The binder covers a helical surface of a Campylobacter type II toxin-antitoxin toxin of the RelE/ParE family, where aliphatic and aromatic side chains lie among glutamates and other polar residues.

Target sequence: MRKITYNSRFESEILGIVEFIARRDGFARAEKLYNEIYAKIAKIPYMPFAYRLDPMANDKNTRDLIYKGFVVPFYISSDKIEILGIYKANLWSGGQNYDMP

The binder is a nanobody, and it starts as: QVQLQESGGGLVQTGGSLRLSCKASGRTSNILLTAWSRQAPGKQREFVASIGSRGGRTYYSGSVKGRFTVSRDNAKETVYLQMNDLKPEDSAVYYCAAFGRPSSEYIGENNSYWGRGTQVTVSS

The two are predicted to dock like this:
Amino acid sequence: MRKITYNSRFESEILGIVEFIARRDGFARAEKLYNEIYAKIAKIPYMPFAYRLDPMANDKNTRDLIYKGFVVPFYISSDKIEILGIYKANLWSGGQNYDMP
Amino acid sequence: QVQLQESGGGLVQTGGSLRLSCKASGRTSNILLTAWSRQAPGKQREFVASIGSRGGRTYYSGSVKGRFTVSRDNAKETVYLQMNDLKPEDSAVYYCAAFGRPSSEYIGENNSYWGRGTQVTVSS
């Protein structure tokens, strides 16, 4: 199976999300989300091409994990899965139906 | 796996200062973020401050901004919370937490760690 690597952009972005949720909703919810996202990422190497194509990328090796309104783009190489970032889905990010008010 | 131990709590008068320490041990290179929270009797645990292991970026709750400073000493694997201009409302058990990256060597779901807490009491 391909090995997972984490881009520093992803690590910075997920920490920002954790800090935001911890301030708003408490540490328990932040901790749960943090661990759930990493658990979902760990499943990517089983069937990496089953994930949808990233609509912002022009290649078939860039795919999205979508979880609880978060989008986690990743790149599939011959021996690795590189996790590129994480962001909250909205109109400009694509990938999900509207979750706007 | 990471272990965290807080210290430096105690009794202090209003307007005084304390410095809390959060000593990390174990696989500390996996730590991405260390955060302080507090819980007063009858209240929900609330966020106080956080510091990233890279870049050193910091965040503060509105109630402590300008009075508290979070910092890191990498040589000692210790995160500090310098608390100045203390108020009775700051009385609480203070906890540190760490959020770490997963490791292929350790098969666990939980990548967050907590200390046991240290009591801060501010008398009027």

Residues are numbered sequentially along each chain, without an antibody scheme. All structures and outcomes here are computed rather than measured, so each ranking reflects a predicted interface. Every design makes substitutions in the template, the best binder so far, and is compared with it.

## Design 1

What does Leu33→Phe/Phe99→Leu/Asn110→Arg do to the starting nanobody?

The design ranks higher and becomes the template. In CDR1, Leu33 touches target Leu15 and Glu19, while the larger Phe33 also reaches Val18, Ala22 and Phe27. In CDR3, Leu99 keeps target Val18, Phe27 and Glu31 but lets go of Tyr34. Position 110 trades a hydrogen bond to target Asn35 for a salt bridge with Glu31. Broader nonpolar packing and charge pairing may both help, but their effects cannot be separated here.

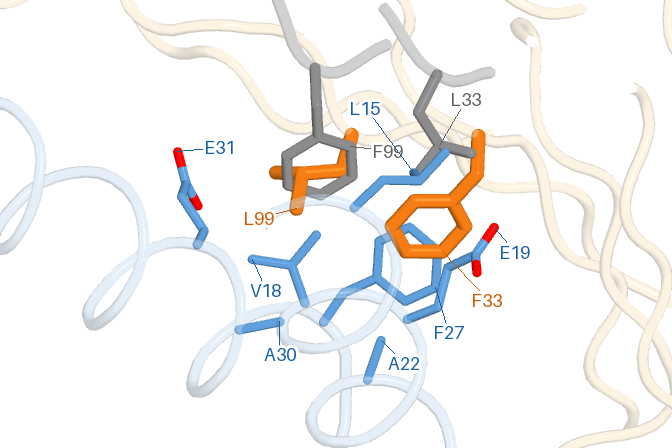
Leu33→Phe/Phe99→Leu, with old side chains in gray, new ones in orange, and target residues including Leu15, Val18 and Phe27 in blue. Each close-up shows one of several predicted models, with close polar atoms joined by dashes; the text counts only contacts that most of the models share.

## Design 2

How does the binder respond to the charge changes of Arg54→Asp/Asn111→Lys/Ser112→Lys?

It ranks far lower and cannot be placed reliably on the target. In the template, CDR2's Arg54 only grazes target Ser8 and Glu11, but CDR3's Asn111 and Ser112 both hydrogen-bond to target Glu31, and Asn111 also to Asn35. Lysines might seem to suit a glutamate, yet they may be too long to reproduce these close bonds.

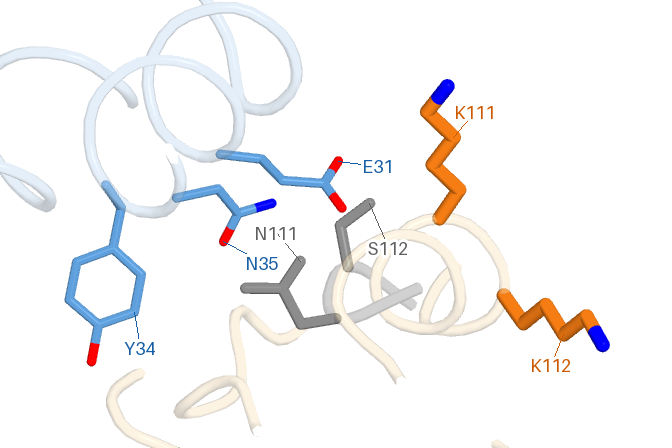
Asn111→Lys/Ser112→Lys laid onto the template's pose, beside target Glu31, Tyr34 and Asn35.

## Design 3

What comes of Phe33→Lys/Gly100→Tyr?

This pair ranks far lower, and its position on the target is uncertain. Lysine puts a charge where the binder's Phe33 covers a largely nonpolar patch. Tyrosine adds bulk to CDR3 where Gly100 just brushes target Tyr34. Either could disrupt the fit.

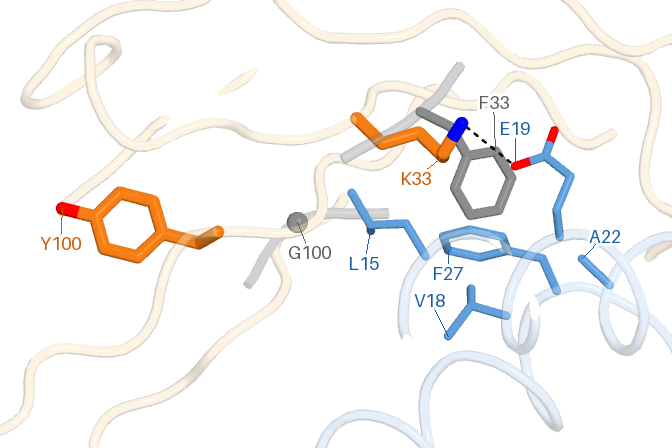
Phe33→Lys/Gly100→Tyr with target Leu15, Val18, Glu19, Ala22 and Phe27.

## Design 4

Where does Ala98→Val/Leu99→Arg, in CDR3, rank?

Far lower than the template, with no dependable placement. Ala98 only skims target Phe27, whereas Leu99 rests against Val18, Phe27 and Glu31. Burying arginine's charge there is probably costly despite the nearby glutamate, though the bulkier valine may contribute.

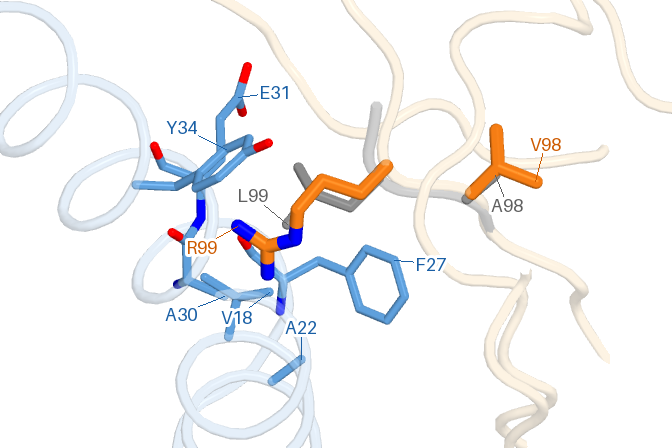
Ala98→Val/Leu99→Arg overlaid on the template's pose, near target Val18, Phe27 and Glu31.

## Design 5

Does Ser103→Asn alone make a difference?

The ranking hardly moves, and the template stays. Neither side chain at this CDR3 position holds a lasting contact with the target, which probably explains the tolerance. Elsewhere, binder Tyr59 loses its contact with target Glu19.

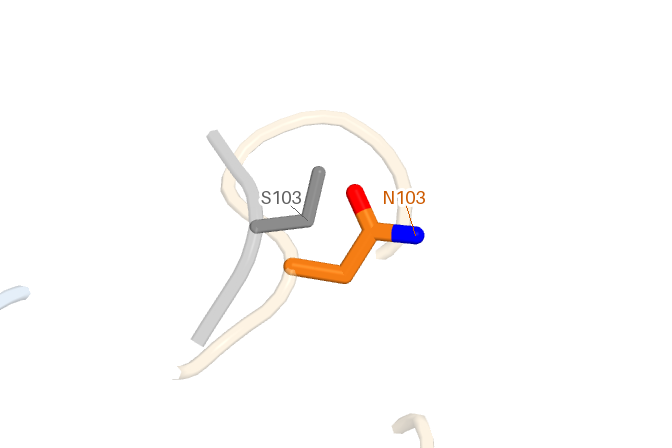
Ser103→Asn, with no target residue close enough to draw.

## Design 6

What follows from Ala97→Ser/Leu99→Lys?

The result ranks far lower, and the prediction settles on no clear arrangement. Both original CDR3 residues lie against target Phe27, and both replacements are more polar. Together with design 4, this suggests that the patch disfavors a positive charge at binder position 99, although neither design tests that alone.

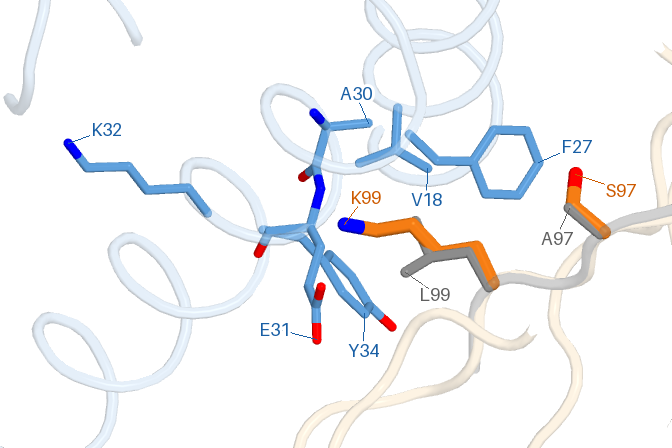
Ala97→Ser/Leu99→Lys laid onto the template's pose, near target Val18, Phe27, Glu31 and Tyr34.

## Design 7

How does CDR1 take Phe33→Tyr/Ala35→Leu?

The design ranks lower. Tyr33 keeps target Leu15, Val18 and Glu19 but loses Ala22 and Phe27, while Leu35 touches Phe27 as the alanine did. CDR3 gains backbone hydrogen bonds to target Tyr34 and Asn35, but some packing on both is lost. The new hydroxyl may suit the nonpolar patch poorly, or the leucine may crowd the ring.

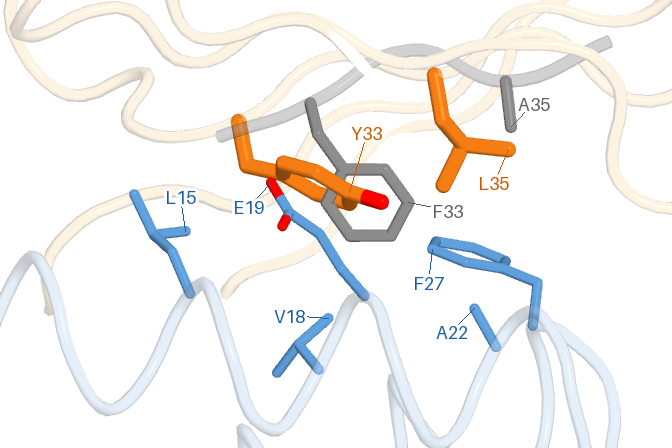
Phe33→Tyr/Ala35→Leu facing target Leu15, Val18, Glu19, Ala22 and Phe27.

## Design 8

What happens in CDR3 with Pro102→Val?

Valine ranks higher, and this design is the new template. Pro102 sits against target Tyr34, Asn35 and Tyr38. Val102 keeps both tyrosines and adds a backbone hydrogen bond to Tyr34. Unlike proline, valine has a backbone NH and no ring restraining the loop, which may allow that bond. Binder Arg57 also gains a salt bridge with target Glu19, and binder Ser112 meets target Phe27.

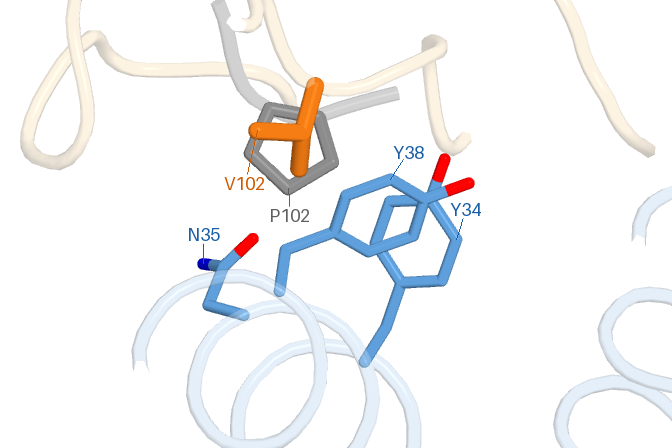
Pro102→Val beside target Tyr34, Asn35 and Tyr38.

## Design 9

How does an aromatic ring fare in Leu99→Tyr?

It ranks far lower. Tyr99 hydrogen-bonds to target Glu31 and still touches Tyr34, but gives up leucine's contacts with Val18 and Phe27. The binder shifts, and its Phe33 leaves target Ala22 and Phe27. The starting design accommodates Phe99, so the trouble may be the hydroxyl, or a ring that now competes with Phe33 for room.

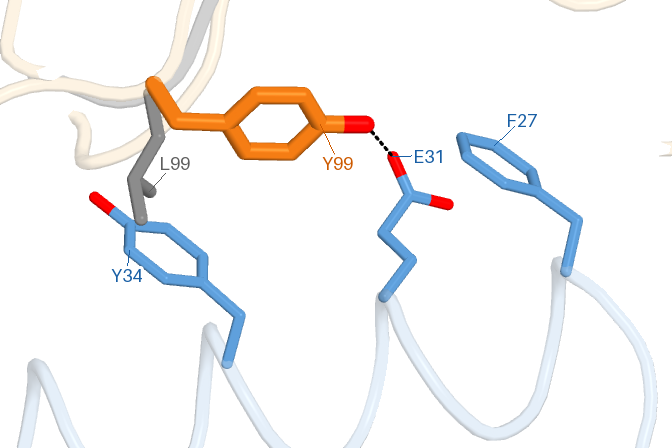
Leu99→Tyr, with the template laid onto the new pose, near target Phe27, Glu31 and Tyr34.

## Design 10

What is the effect of Leu32→Ile/Ser103→Asn?

The design ranks higher, and both substitutions pass into the template. In CDR1, Ile32 keeps leucine's contact with target Tyr34 and adds Leu15, while neighboring Phe33 loses target Glu19. Binder Asn103 again has no lasting contact. Since it changes little alone in design 5, isoleucine is the likelier cause, perhaps because its branching fits this spot better.

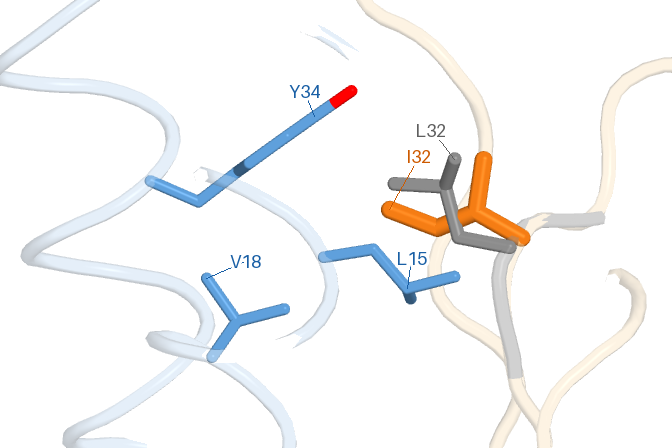
Leu32→Ile among target Leu15, Val18 and Tyr34.

## Design 11

What does the longer, charged side chain of Ser104→Arg bring?

A lower rank. In CDR3, Ser104 has no steady partner, whereas Arg104 lies against target Tyr6 and Tyr38, hydrogen-bonds to Tyr38 and forms a salt bridge with Glu11. Other contacts come and go: the losses include binder Phe47 on target Ala22 and binder Ile107 on target Ala42. The contacts do not clearly explain the drop.

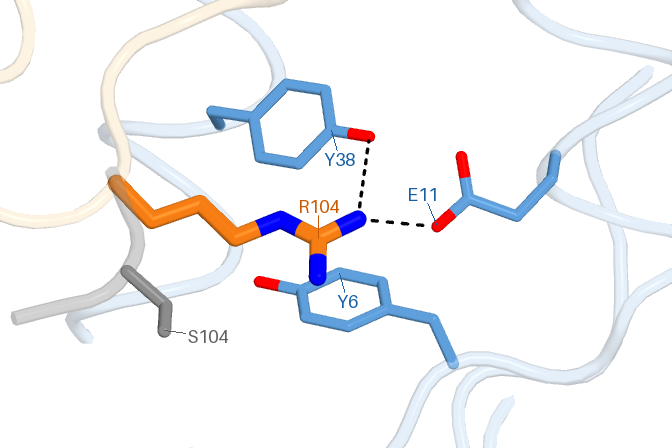
Ser104→Arg with target Tyr6, Glu11 and Tyr38.

## Design 12

How does Gly55→Ser/Ser104→Leu compare with the template?

The two rank about level, so neither substitution is kept. Position 55 in CDR2 stays free of the target, while Leu104 gains a contact with target Tyr38. Gains and losses elsewhere may cancel: binder Ala35 meets target Phe27, for instance, but binder Val102 loses its backbone hydrogen bond.

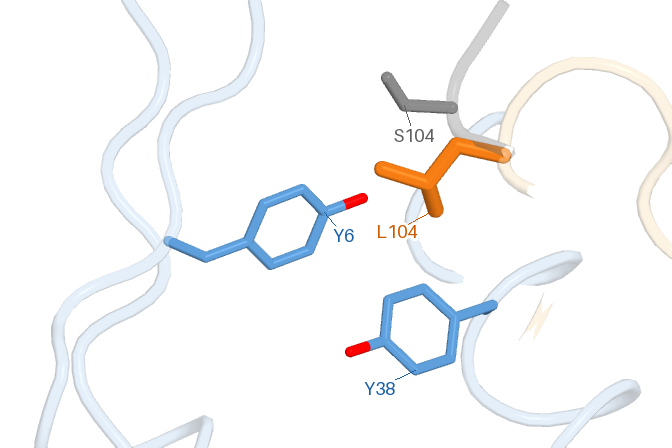
Ser104→Leu near target Tyr6 and Tyr38.

## Design 13

What if a branched chain replaces the ring, as in Phe33→Ile?

The design ranks far lower. Phe33 spans target Leu15, Val18, Ala22 and Phe27, but Ile33 reaches only Val18 and Glu19. Both side chains are hydrophobic, so the ring's reach and flat shape appear to matter.

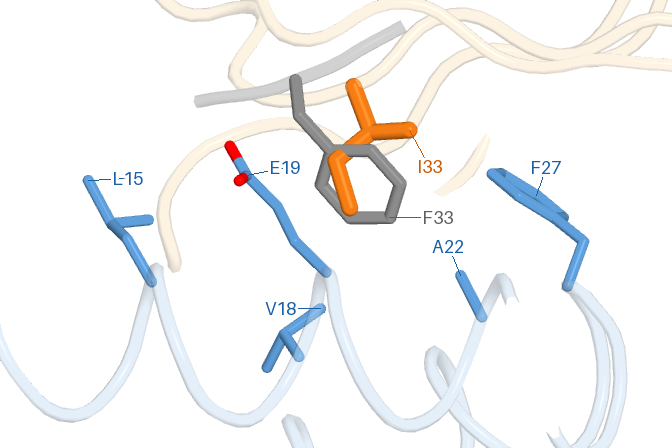
Phe33→Ile opposite target Leu15, Val18, Glu19, Ala22 and Phe27.

## Design 14

Where does Asn30→Ser/Phe33→Leu/Ser53→Ala leave the binder?

It ranks far lower than the template. Positions 30 in CDR1 and 53 in CDR2 make no lasting target contact before or after. Leu33 touches only target Glu19, giving up the ring's nonpolar contacts. That loss is a plausible cause, but this design cannot separate the three substitutions.

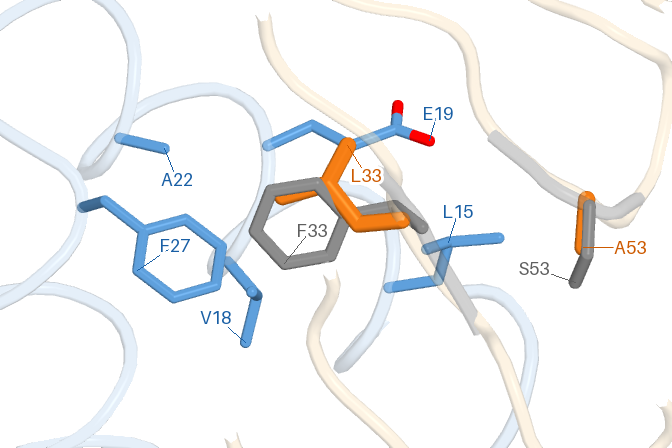
Phe33→Leu/Ser53→Ala with target Leu15, Val18, Glu19, Ala22 and Phe27.

## Design 15

Does Val102→Met alter the ranking?

It ranks about the same, and valine stays. Met102 preserves the backbone hydrogen bond to target Tyr34 and the packing against Tyr34 and Tyr38, and adds Asn35. This fits the idea that the backbone matters more here than the length of the nonpolar side chain.

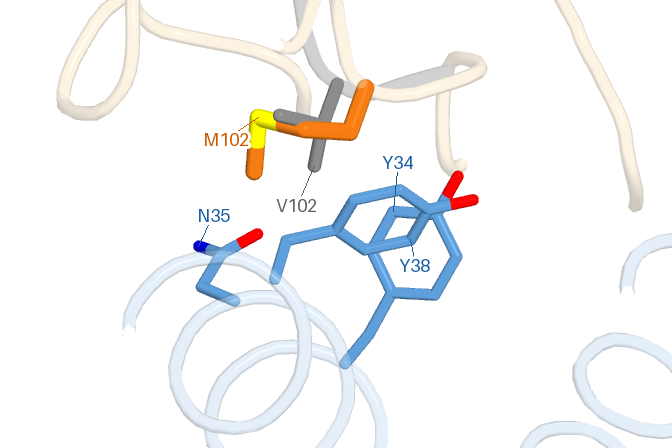
Val102→Met next to target Tyr34, Asn35 and Tyr38.

## Design 16

What results from Ile32→Trp/Arg57→Tyr/Tyr59→Leu?

The combination ranks far lower and yields no trustworthy model of the complex. Tryptophan may be too large for Ile32's place against target Leu15 and Tyr34. In CDR2, Arg57 only grazes target Glu19, but Tyr59 rests on Glu19 and Arg23, so removing that ring could also hurt.

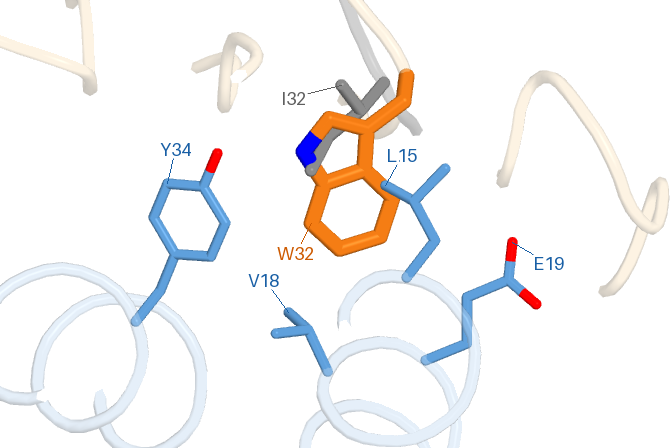
Ile32→Trp with target Leu15, Val18, Glu19 and Tyr34.

## Design 17

How does Phe33→Leu do on its own?

Leucine ranks lower. It makes only glancing contact with target Val18, Glu19 and Ala22, apparently too small to fill the ring's place. The drop is milder than in design 14, suggesting that the other substitutions there add a cost that direct contacts do not explain.

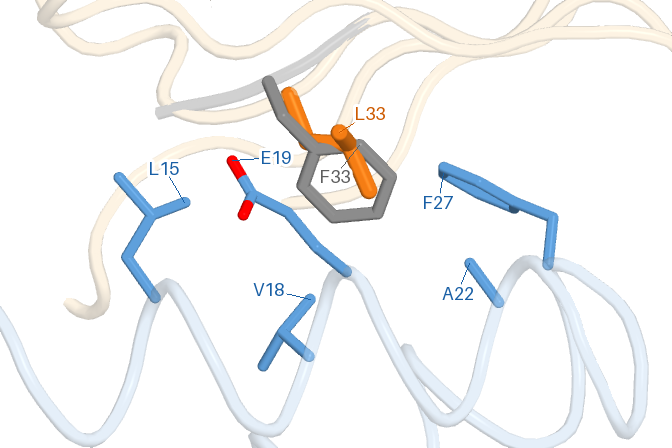
Phe33→Leu beside target Leu15, Val18, Glu19, Ala22 and Phe27.

## Design 18

What does removing a hydroxyl with Tyr59→Phe do?

The rank is essentially unchanged, and the template stands. Either ring in CDR2 lies against target Glu19 and Arg23, so the hydroxyl seems dispensable.

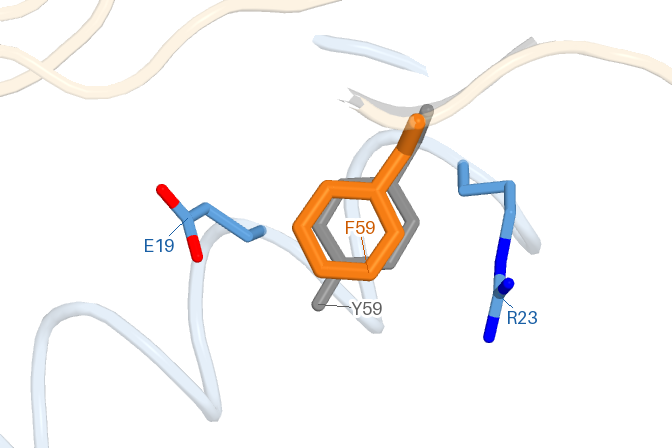
Tyr59→Phe against target Glu19 and Arg23.

## What the target favors

The best overall is design 10, which ranks far higher than the start and has a confidently predicted interface. It carries Leu32→Ile/Leu33→Phe/Phe99→Leu/Pro102→Val/Ser103→Asn/Asn110→Arg.

Final sequence: QVQLQESGGGLVQTGGSLRLSCKASGRTSNIIFTAWSRQAPGKQREFVASIGSRGGRTYYSGSVKGRFTVSRDNAKETVYLQMNDLKPEDSAVYYCAALGRVNSEYIGERNSYWGRGTQVTVSS

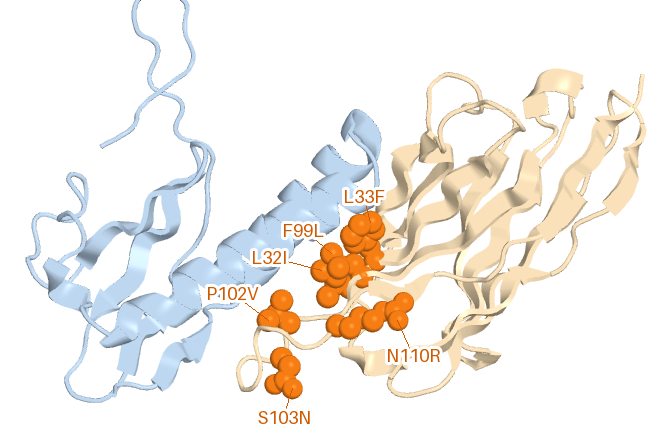
The whole final complex, with the target in pale blue, the binder in pale orange and side chains that differ from the start as orange spheres.

The predictions favor a closely fitted nonpolar center. Binder position 33 does best with phenylalanine, covering target Leu15, Val18, Ala22 and Phe27. Beside it, isoleucine at 32 spans target Leu15 and Tyr34, and leucine at 99 meets target Phe27, Glu31 and Tyr34. At binder position 102, valine or methionine supplies packing on target Tyr34 and Tyr38 and a backbone hydrogen bond to Tyr34.

Around this center, the best design keeps binder Ala97 and Trp114 against target Phe27, and aromatic rings at 47 and 59 against target Arg23. Its Arg101 pairs with target Glu11, while its short, polar Asn111 and Ser112 hydrogen-bond to target Asn35 and Glu31, respectively.

The predictions disfavor leucine or isoleucine at binder position 33, tyrosine at 99 and arginine at 104, even though the last two form new polar bonds. Positive charges at 33, 99, 111 or 112, tyrosine at 33 and tryptophan at 32 also look best avoided, although each is seen only alongside other substitutions.